# Side-chain substitutions in a nanobody against translation initiation factor IF-1

The site on translation initiation factor IF-1 mixes greasy strand residues with acidic side chains and polar loops. A binder has to cover the hydrophobic surface without leaving nearby charges and backbone groups short of partners. Every structure and binding outcome here is a computational prediction, not a measurement.

Target sequence: MVKDEKSKTLFEVEGAVTALLPAAEFRVKLDNEHEIICHVSGKVRRSKIRIIIGDRVLVEMSIYDRNAKKGRIIRRLKGTSDRTISK

Starting nanobody: DVQLQASGGGSVQAGGSLRLSCVASQNVFGLWFSGWYRQVPGSQRERVALIGRTNIDYAGSVEGRFTISRDNAKNSIYLQMNNLKPEDSAVYYCRAVSRGNYWGQGTQVTVSS

Modelled complex:
Amino acid sequence: MVKDEKSKTLFEVEGAVTALLPAAEFRVKLDNEHEIICHVSGKVRRSKIRIIIGDRVLVEMSIYDRNAKKGRIIRRLKGTSDRTISK
Amino acid sequence: DVQLQASGGGSVQAGGSLRLSCVASQNVFGLWFSGWYRQVPGSQRERVALIGRTNIDYAGSVEGRFTISRDNAKNSIYLQMNNLKPEDSAVYYCRAVSRGNYWGQGTQVTVSS
């Protein structure tokens, strides 16, 4: 039977930074309870945004990532405003 | 501990429409990605439509005919299926990925020519 194609679409998930690691990496505990190692996106790096422990971040990752569960931080979130997707 | 219940399947003539619903017992559809898969006997489940925080991904065979949506207040996702074809006949399963990988029980869609 023809196998299903793997989606290359990246999906975003929120999490909190739990550690700063060598080589400009970060440990992030995602809201789905998994912990992953992340690097920052080029956009975040160019924005000179400092990321510290406790920051909330938006992480982009593939649903099929088989390597070390790595992700990419694409945005530092500002905190308490909840945004819901209606409709 | 998370249960997903799919509904809305049925029989319809080609060219018709159906709307599938999936209700979760907890808020799991807004965390990462969720969506719909389908399976015909003898094959693997195939992706139909996925919805993330800001983006949506459709299989090429359904793009333009199917629309996925999410209502976080109702812990639900939906699949509006228009211009249905016999090859769309399958059991449709909803899926949410959060702490775990959760699947609904499936709902049968049958499209007759």

Numbering is sequential along each chain, not by an antibody scheme. The starting design is the first running best.

## L31V/F33L/D57V

Binder F33 in CDR1 rests on target F11 and I63, while binder L31 and D57 only graze the target. With L31V/F33L/D57V, predicted binding is down against the running best. No reliable pose emerges. Losing the aromatic ring may weaken the hydrophobic contact, though its effect is not isolated.

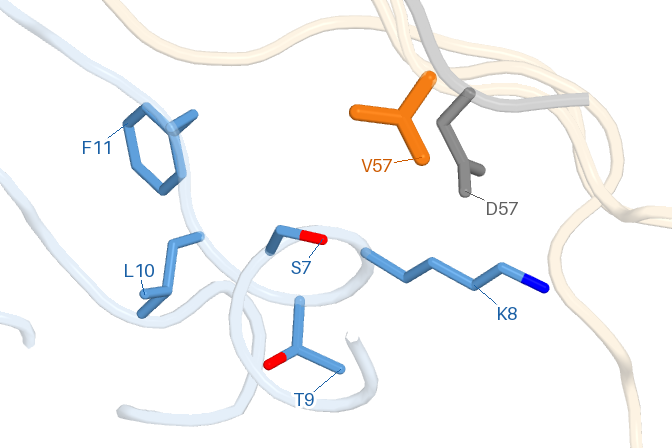
D57V beside target S7 through F11, with the old side chain gray, the new one orange and target residues blue. These views use one predicted model apiece and draw its polar contacts as dashes; some don't hold up in repeat predictions, and the text doesn't count them.

## F33R/L50M/R53H

Binder F33 and L50 both cover target F11. Binder R53 in CDR2 lies against target E12 and L58 and forms a salt bridge with E14, close to the like charge of target R75. This variant is predicted to bind less strongly than the running best. Its placement is uncertain. Arginine plausibly suits the greasy patch poorly, and a mostly neutral histidine is a weak partner for glutamate.

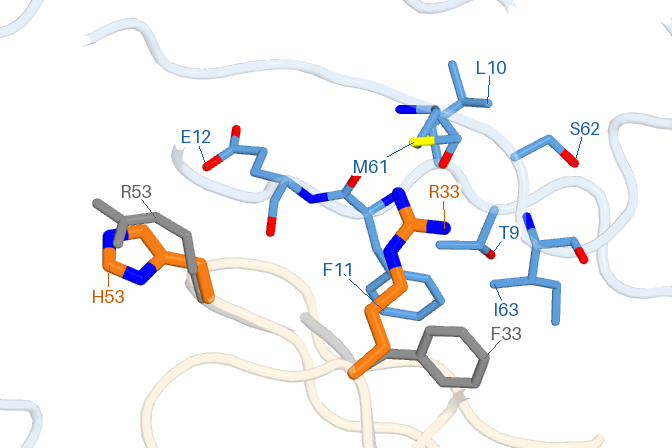
R53H and F33R laid onto the earlier pose, near target F11, E12, M61 and I63.

## L31W/V97F/S98N

Binder L31 brushes target E12 through E14. In CDR3, V97 has no lasting contact and S98 skims target N32 and H34. Carrying these substitutions, the binder is impaired in predicted binding. It has no dependable pose, and the sparse original contacts do not explain the loss.

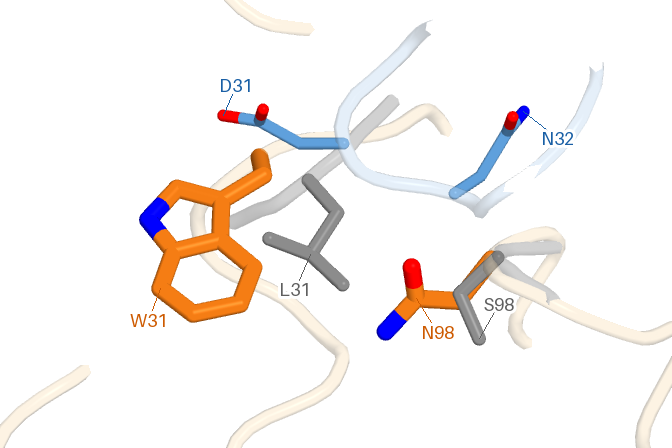
L31W and S98N laid onto the earlier pose, beside target D31 and N32.

## W32R/F33Y/R53G

Binder W32 lies across target F11, V13, M61 and I63 and hydrogen-bonds to the F11 backbone. Binder F33 shares that patch, and R53 pairs with target E14. Placed in the running best, this set is predicted to be unfavorable. The complex is left unresolved, perhaps because a charge enters a hydrophobic patch just as a salt bridge is removed.

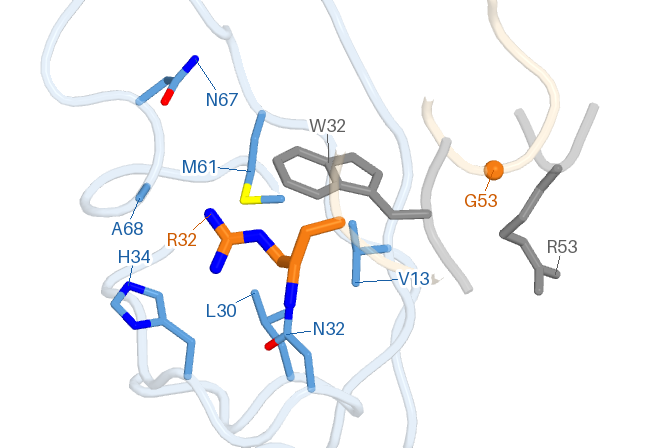
W32R and R53G, with target V13, L30, N32, H34 and M61.

## W32F/N55L/S98Y

Binder W32 covers the hydrophobic patch, N55 in CDR2 touches target F11 and hydrogen-bonds to the L10 backbone, and S98 is marginal. For predicted binding, W32F/N55L/S98Y is detrimental. No clear arrangement results. Neither phenylalanine nor leucine can make a side-chain hydrogen bond, which may contribute.

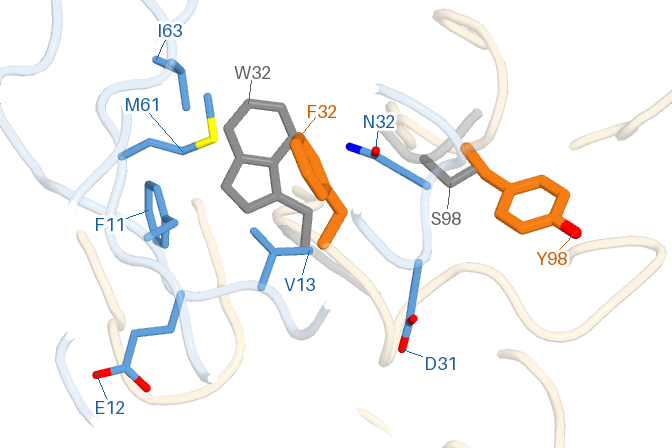
W32F and S98Y laid onto the earlier pose, near target F11, V13, N32 and M61.

## L31K/W32Y/R99G

Binder L31 is peripheral and W32 spans the patch around target F11. Binder R99 leans on target E33 and makes a backbone hydrogen bond to H34. Computed binding is down against the running best. The nanobody finds no settled position, so the responsible substitution cannot be identified.

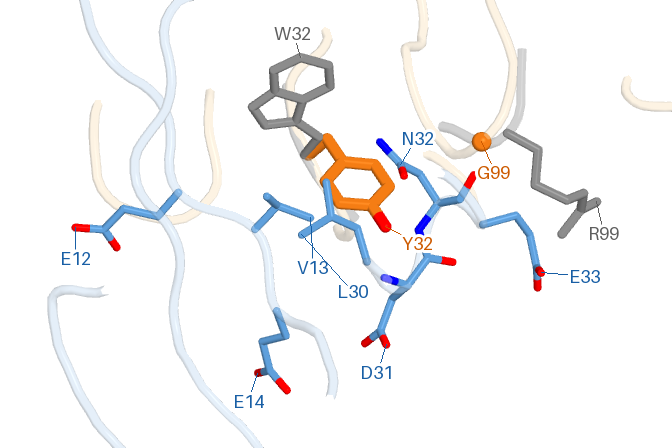
W32Y and R99G laid onto the earlier pose, near target V13, L30, N32 and E33.

## W32V/S98N/R99G

Binder W32 sits on the hydrophobic patch, S98 grazes target N32 and H34, and R99 contacts target E33 and H34. This variant is predicted to bind more strongly, and it becomes the running best.

The pose shifts. Binder V32 rests on target V13 and M61, while N98 and G99 make backbone hydrogen bonds to target N32 and K69, respectively. Binder L31 now reaches target V13, L30 and N32. In exchange, binder T54 loses its hydrogen bond to target E12, and R53 stops packing on target E14 and L58, though its salt bridge survives. Smaller side chains at 32 and 99 may let the loops settle differently, but the credit belongs to the set.

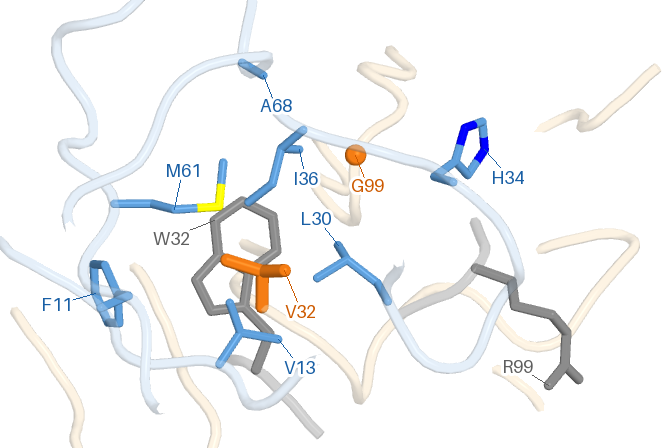
W32V and R99G, with target F11, V13, L30, H34 and M61.

## L31W/T54V/V97F

Binder L31 now touches target V13, L30 and N32, V97 meets target A68, and T54 has no stable partner. Carrying L31W/T54V/V97F, the binder is severely impaired in predicted binding. No trustworthy pose remains, and the contacts do not show whether the added rings or the lost hydroxyl matter more.

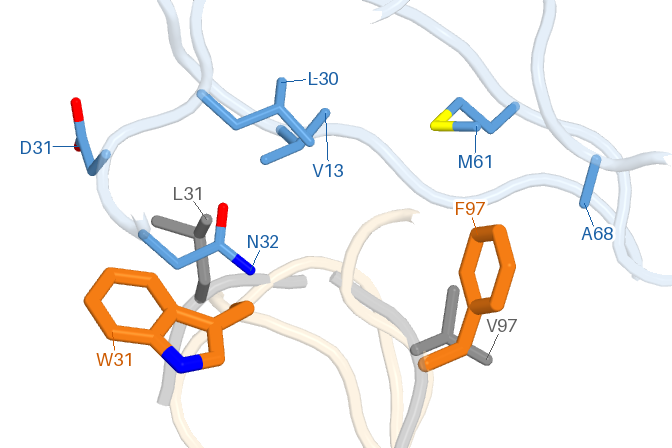
L31W and V97F, with target V13, L30, N32, M61 and A68.

## V32A/L50F/R95K

Binder V32 contacts target V13 and M61, L50 covers target F11 and I63, and R95 skirts target I63, D65 and R66. In the running best, this set is computed to be highly unfavorable. The binding mode becomes uncertain. Alanine may underfill its spot, while phenylalanine may crowd the neighboring one.

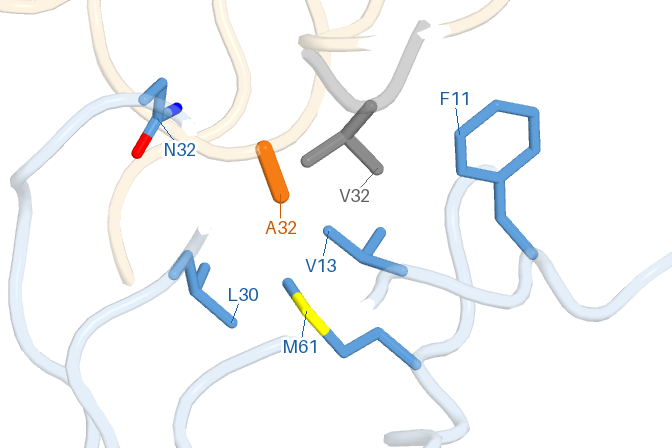
V32A, with target F11, V13, L30, N32 and M61.

## V32I/G52A/R95E

Binder V32 sits against target V13 and M61, G52 lies just beside target F11, and R95 is at the fringe near target D65. For predicted binding, the combination is strongly detrimental. No credible complex forms. The new glutamate could repel target D65, or the added methyl groups could crowd the interface.

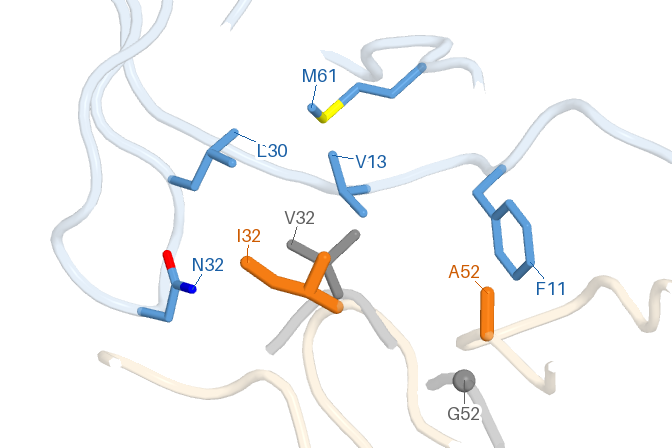
V32I and G52A, with target F11, V13, L30, N32 and M61.

## R53N/N55M/N98K

Binder R53 pairs with target E14, N55 touches target F11, and the N98 backbone bonds to target N32. Modelled binding is far down against the running best. The pose is undetermined. Asparagine cannot keep the salt bridge, one plausible cost among these changes.

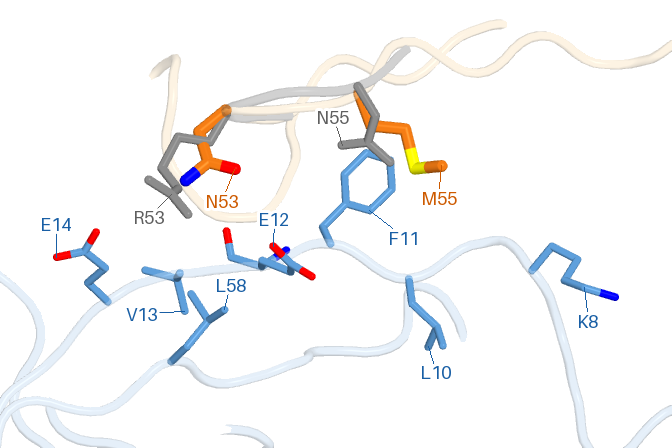
N55M and R53N laid onto the earlier pose, near target L10, F11, E12 and E14.

## V32F/D57N/Y102Q

Binder V32 meets target V13 and M61, D57 rests on target T9, and Y102 in CDR3 hydrogen-bonds to target H34. The variant is predicted to bind much less strongly than the running best. It cannot be placed reliably. Phenylalanine may be too bulky for the shifted pose, and glutamine may fall short of target H34.

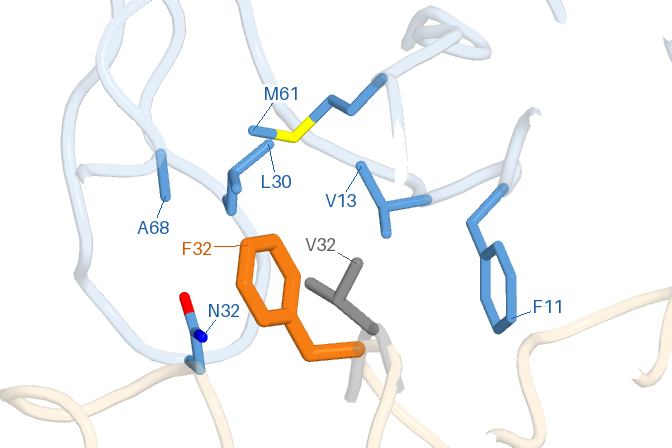
V32F, with target F11, V13, L30, M61 and A68.

## I51L/N98V/N101D

Binder I51 scarcely reaches target F11. The binder N98 backbone bonds to target N32, and N101 bonds to the target R66 backbone. With these substitutions, predicted binding is badly impaired. No convincing pose appears. Branched valine may alter the CDR3 backbone, and aspartate lacks asparagine's hydrogen-bond donor.

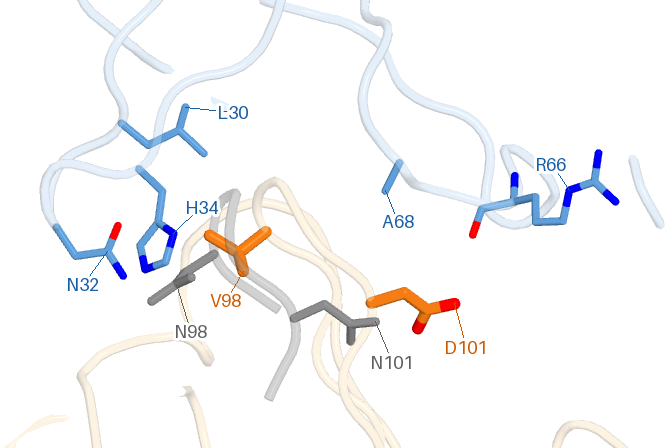
N98V and N101D, with target L30, N32, H34, R66 and A68.

## L50V/D57H/G99I

Binder L50 covers target F11 and I63, D57 touches target T9, and the G99 backbone bonds to target K69. The set is predicted to be very unfavorable in the running best. The nanobody's position is ill defined. Valine shortens the hydrophobic reach, and isoleucine may not fit where glycine approaches the target.

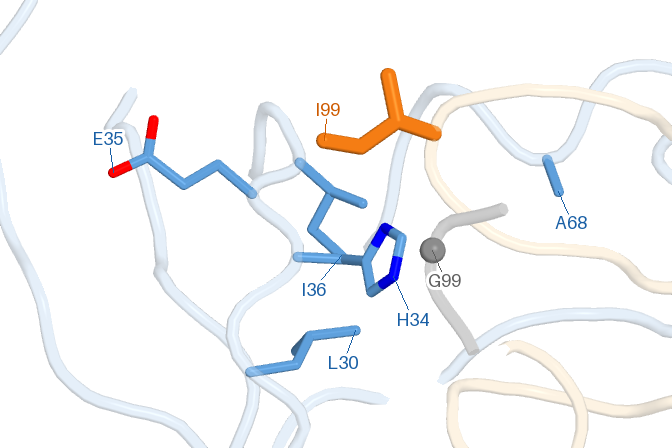
G99I, with target L30, H34, E35, I36 and A68.

## F29S/L31W/V97F

Binder F29 in CDR1 makes no persistent contact, L31 touches target V13, L30 and N32, and V97 meets target A68. For predicted binding, F29S/L31W/V97F is greatly beneficial, and this variant becomes the running best.

The pose shifts again. Binder W31 lies on target N32, F97 reaches target M61, and S29 still has no steady partner. Binder D57 gains hydrogen bonds to target S7 and T9, and N98 packs against target L30. The bonds from binder G99 to target K69 and from binder N101 to target R66 disappear.

The F97 ring plausibly suits the flexible, nonpolar methionine. Yet L31W/V97F fared far worse on the same parent when accompanied by T54V. Either F29S helps indirectly, perhaps by making room within CDR1, or T54V is harmful, or both.

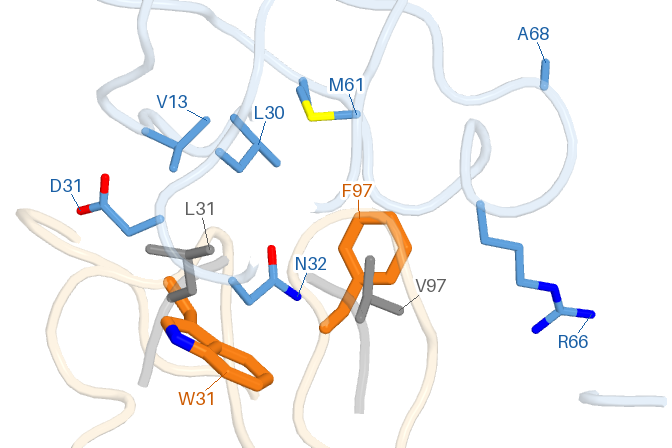
L31W and V97F, with target V13, L30, N32, M61 and A68.

## R95Y/F97E/G100Q

Binder F97 rests on target M61, G100 brushes target H34, and R95 has no regular contact. Predicted binding is far down against the running best. No firm pose is obtained. A carboxylate against methionine is a likely liability, since it gives up water without gaining a charged partner.

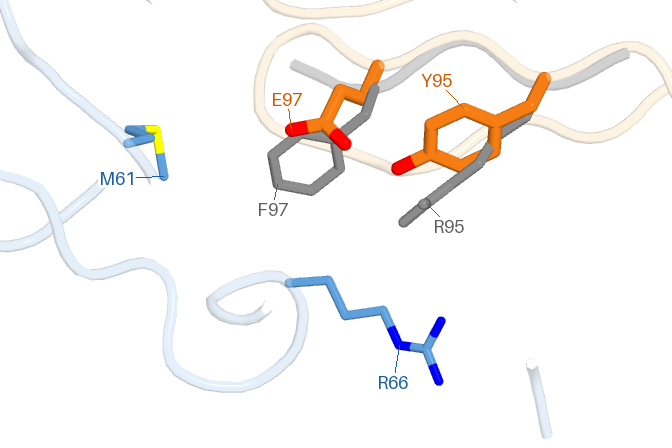
F97E and R95Y laid onto the earlier pose, near target M61 and R66.

## N55R/N98S/G99R

Binder N55 bonds to the target L10 backbone and touches F11. Binder N98 packs on target L30 and N32, bonding to the latter through both backbone and side chain. Binder G99 grazes target L30, H34, I36 and K69. The variant is expected to bind much less strongly than the running best. Its docking is unclear. Long arginines may crowd spaces that compact residues occupy in this pose.

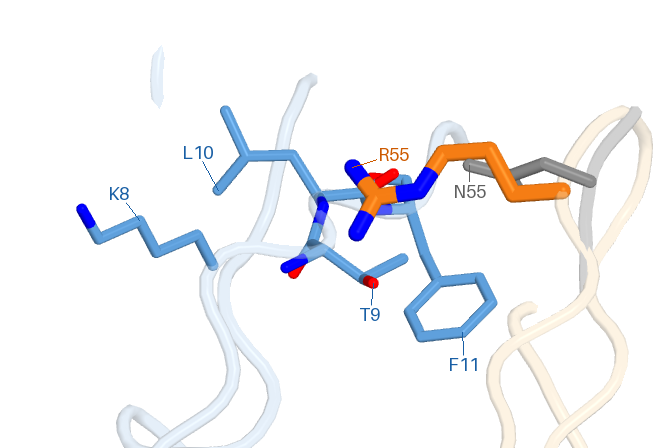
N55R laid onto the earlier pose, beside target K8, T9, L10 and F11.

## W31Y/V32I/N98S

Binder W31 lies on target N32, V32 on target V13 and M61, and N98 engages target L30 and N32. Carrying W31Y/V32I/N98S, the binder is greatly impaired in predicted binding.

Binder Y31 keeps the contact with target N32, and I32 adds target L30 to its partners. Binder S98 retains only the backbone bond to target N32. The lost side-chain bond and packing are a plausible cause, though the other substitutions may contribute.

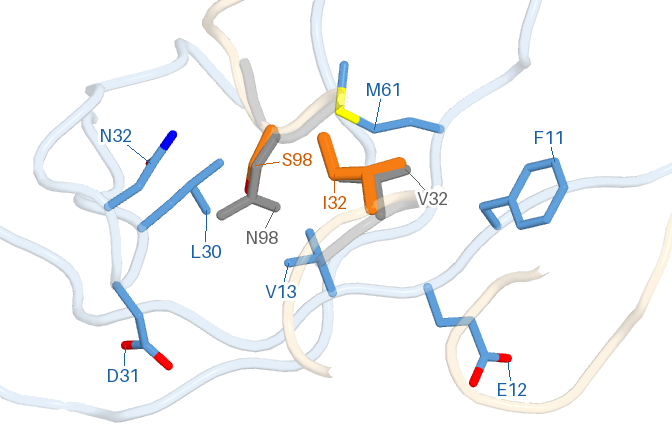
V32I and N98S, with target V13, L30, N32 and M61.

## What the target wants from a binder

The best design overall carries F29S/L31W/W32V/V97F/S98N/R99G. It is predicted to bind far better than the start, with a confidently modelled interface.

Final nanobody: DVQLQASGGGSVQAGGSLRLSCVASQNVSGWVFSGWYRQVPGSQRERVALIGRTNIDYAGSVEGRFTISRDNAKNSIYLQMNNLKPEDSAVYYCRAFNGGNYWGQGTQVTVSS

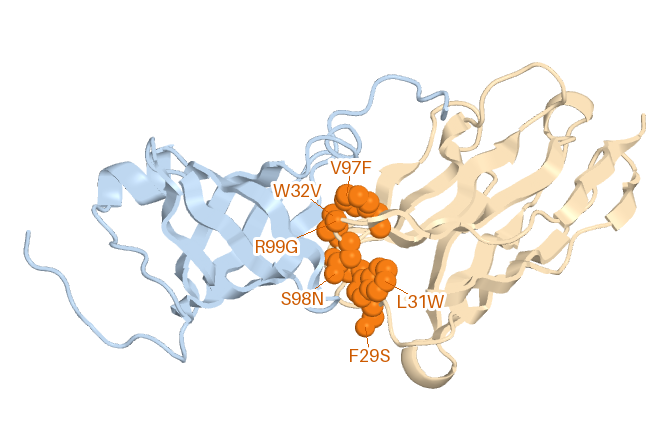
The whole final complex, with the target pale blue, the binder pale orange and side chains that differ from the start as orange spheres.

The predictions favor hydrophobic cover of mixed sizes: binder F33 and L50 on target F11 and I63, compact V32 on target V13 and M61, and aromatic F97 also on M61. Binder W31 lies against target N32, and glycine at 99 leaves room nearby.

Around that core, they favor matched polar groups. Binder R53 supplies a positive charge for target E12 and E14, and N55 an amide for the target L10 backbone. Binder D57 hydrogen-bonds to target S7 and T9, N98 to target N32, and Y102 to target H34. Binder framework residues Y37, Q44 through R47 and W103 hold the target's N-terminal stretch.

The predictions disfavor variants that put charge on the hydrophobic patch, resize V32, remove the charge at 53, or replace the amides at 55 and 98. Because every substitution comes in a group, these preferences are inferences, and a side chain's value can depend on the changes that accompany it.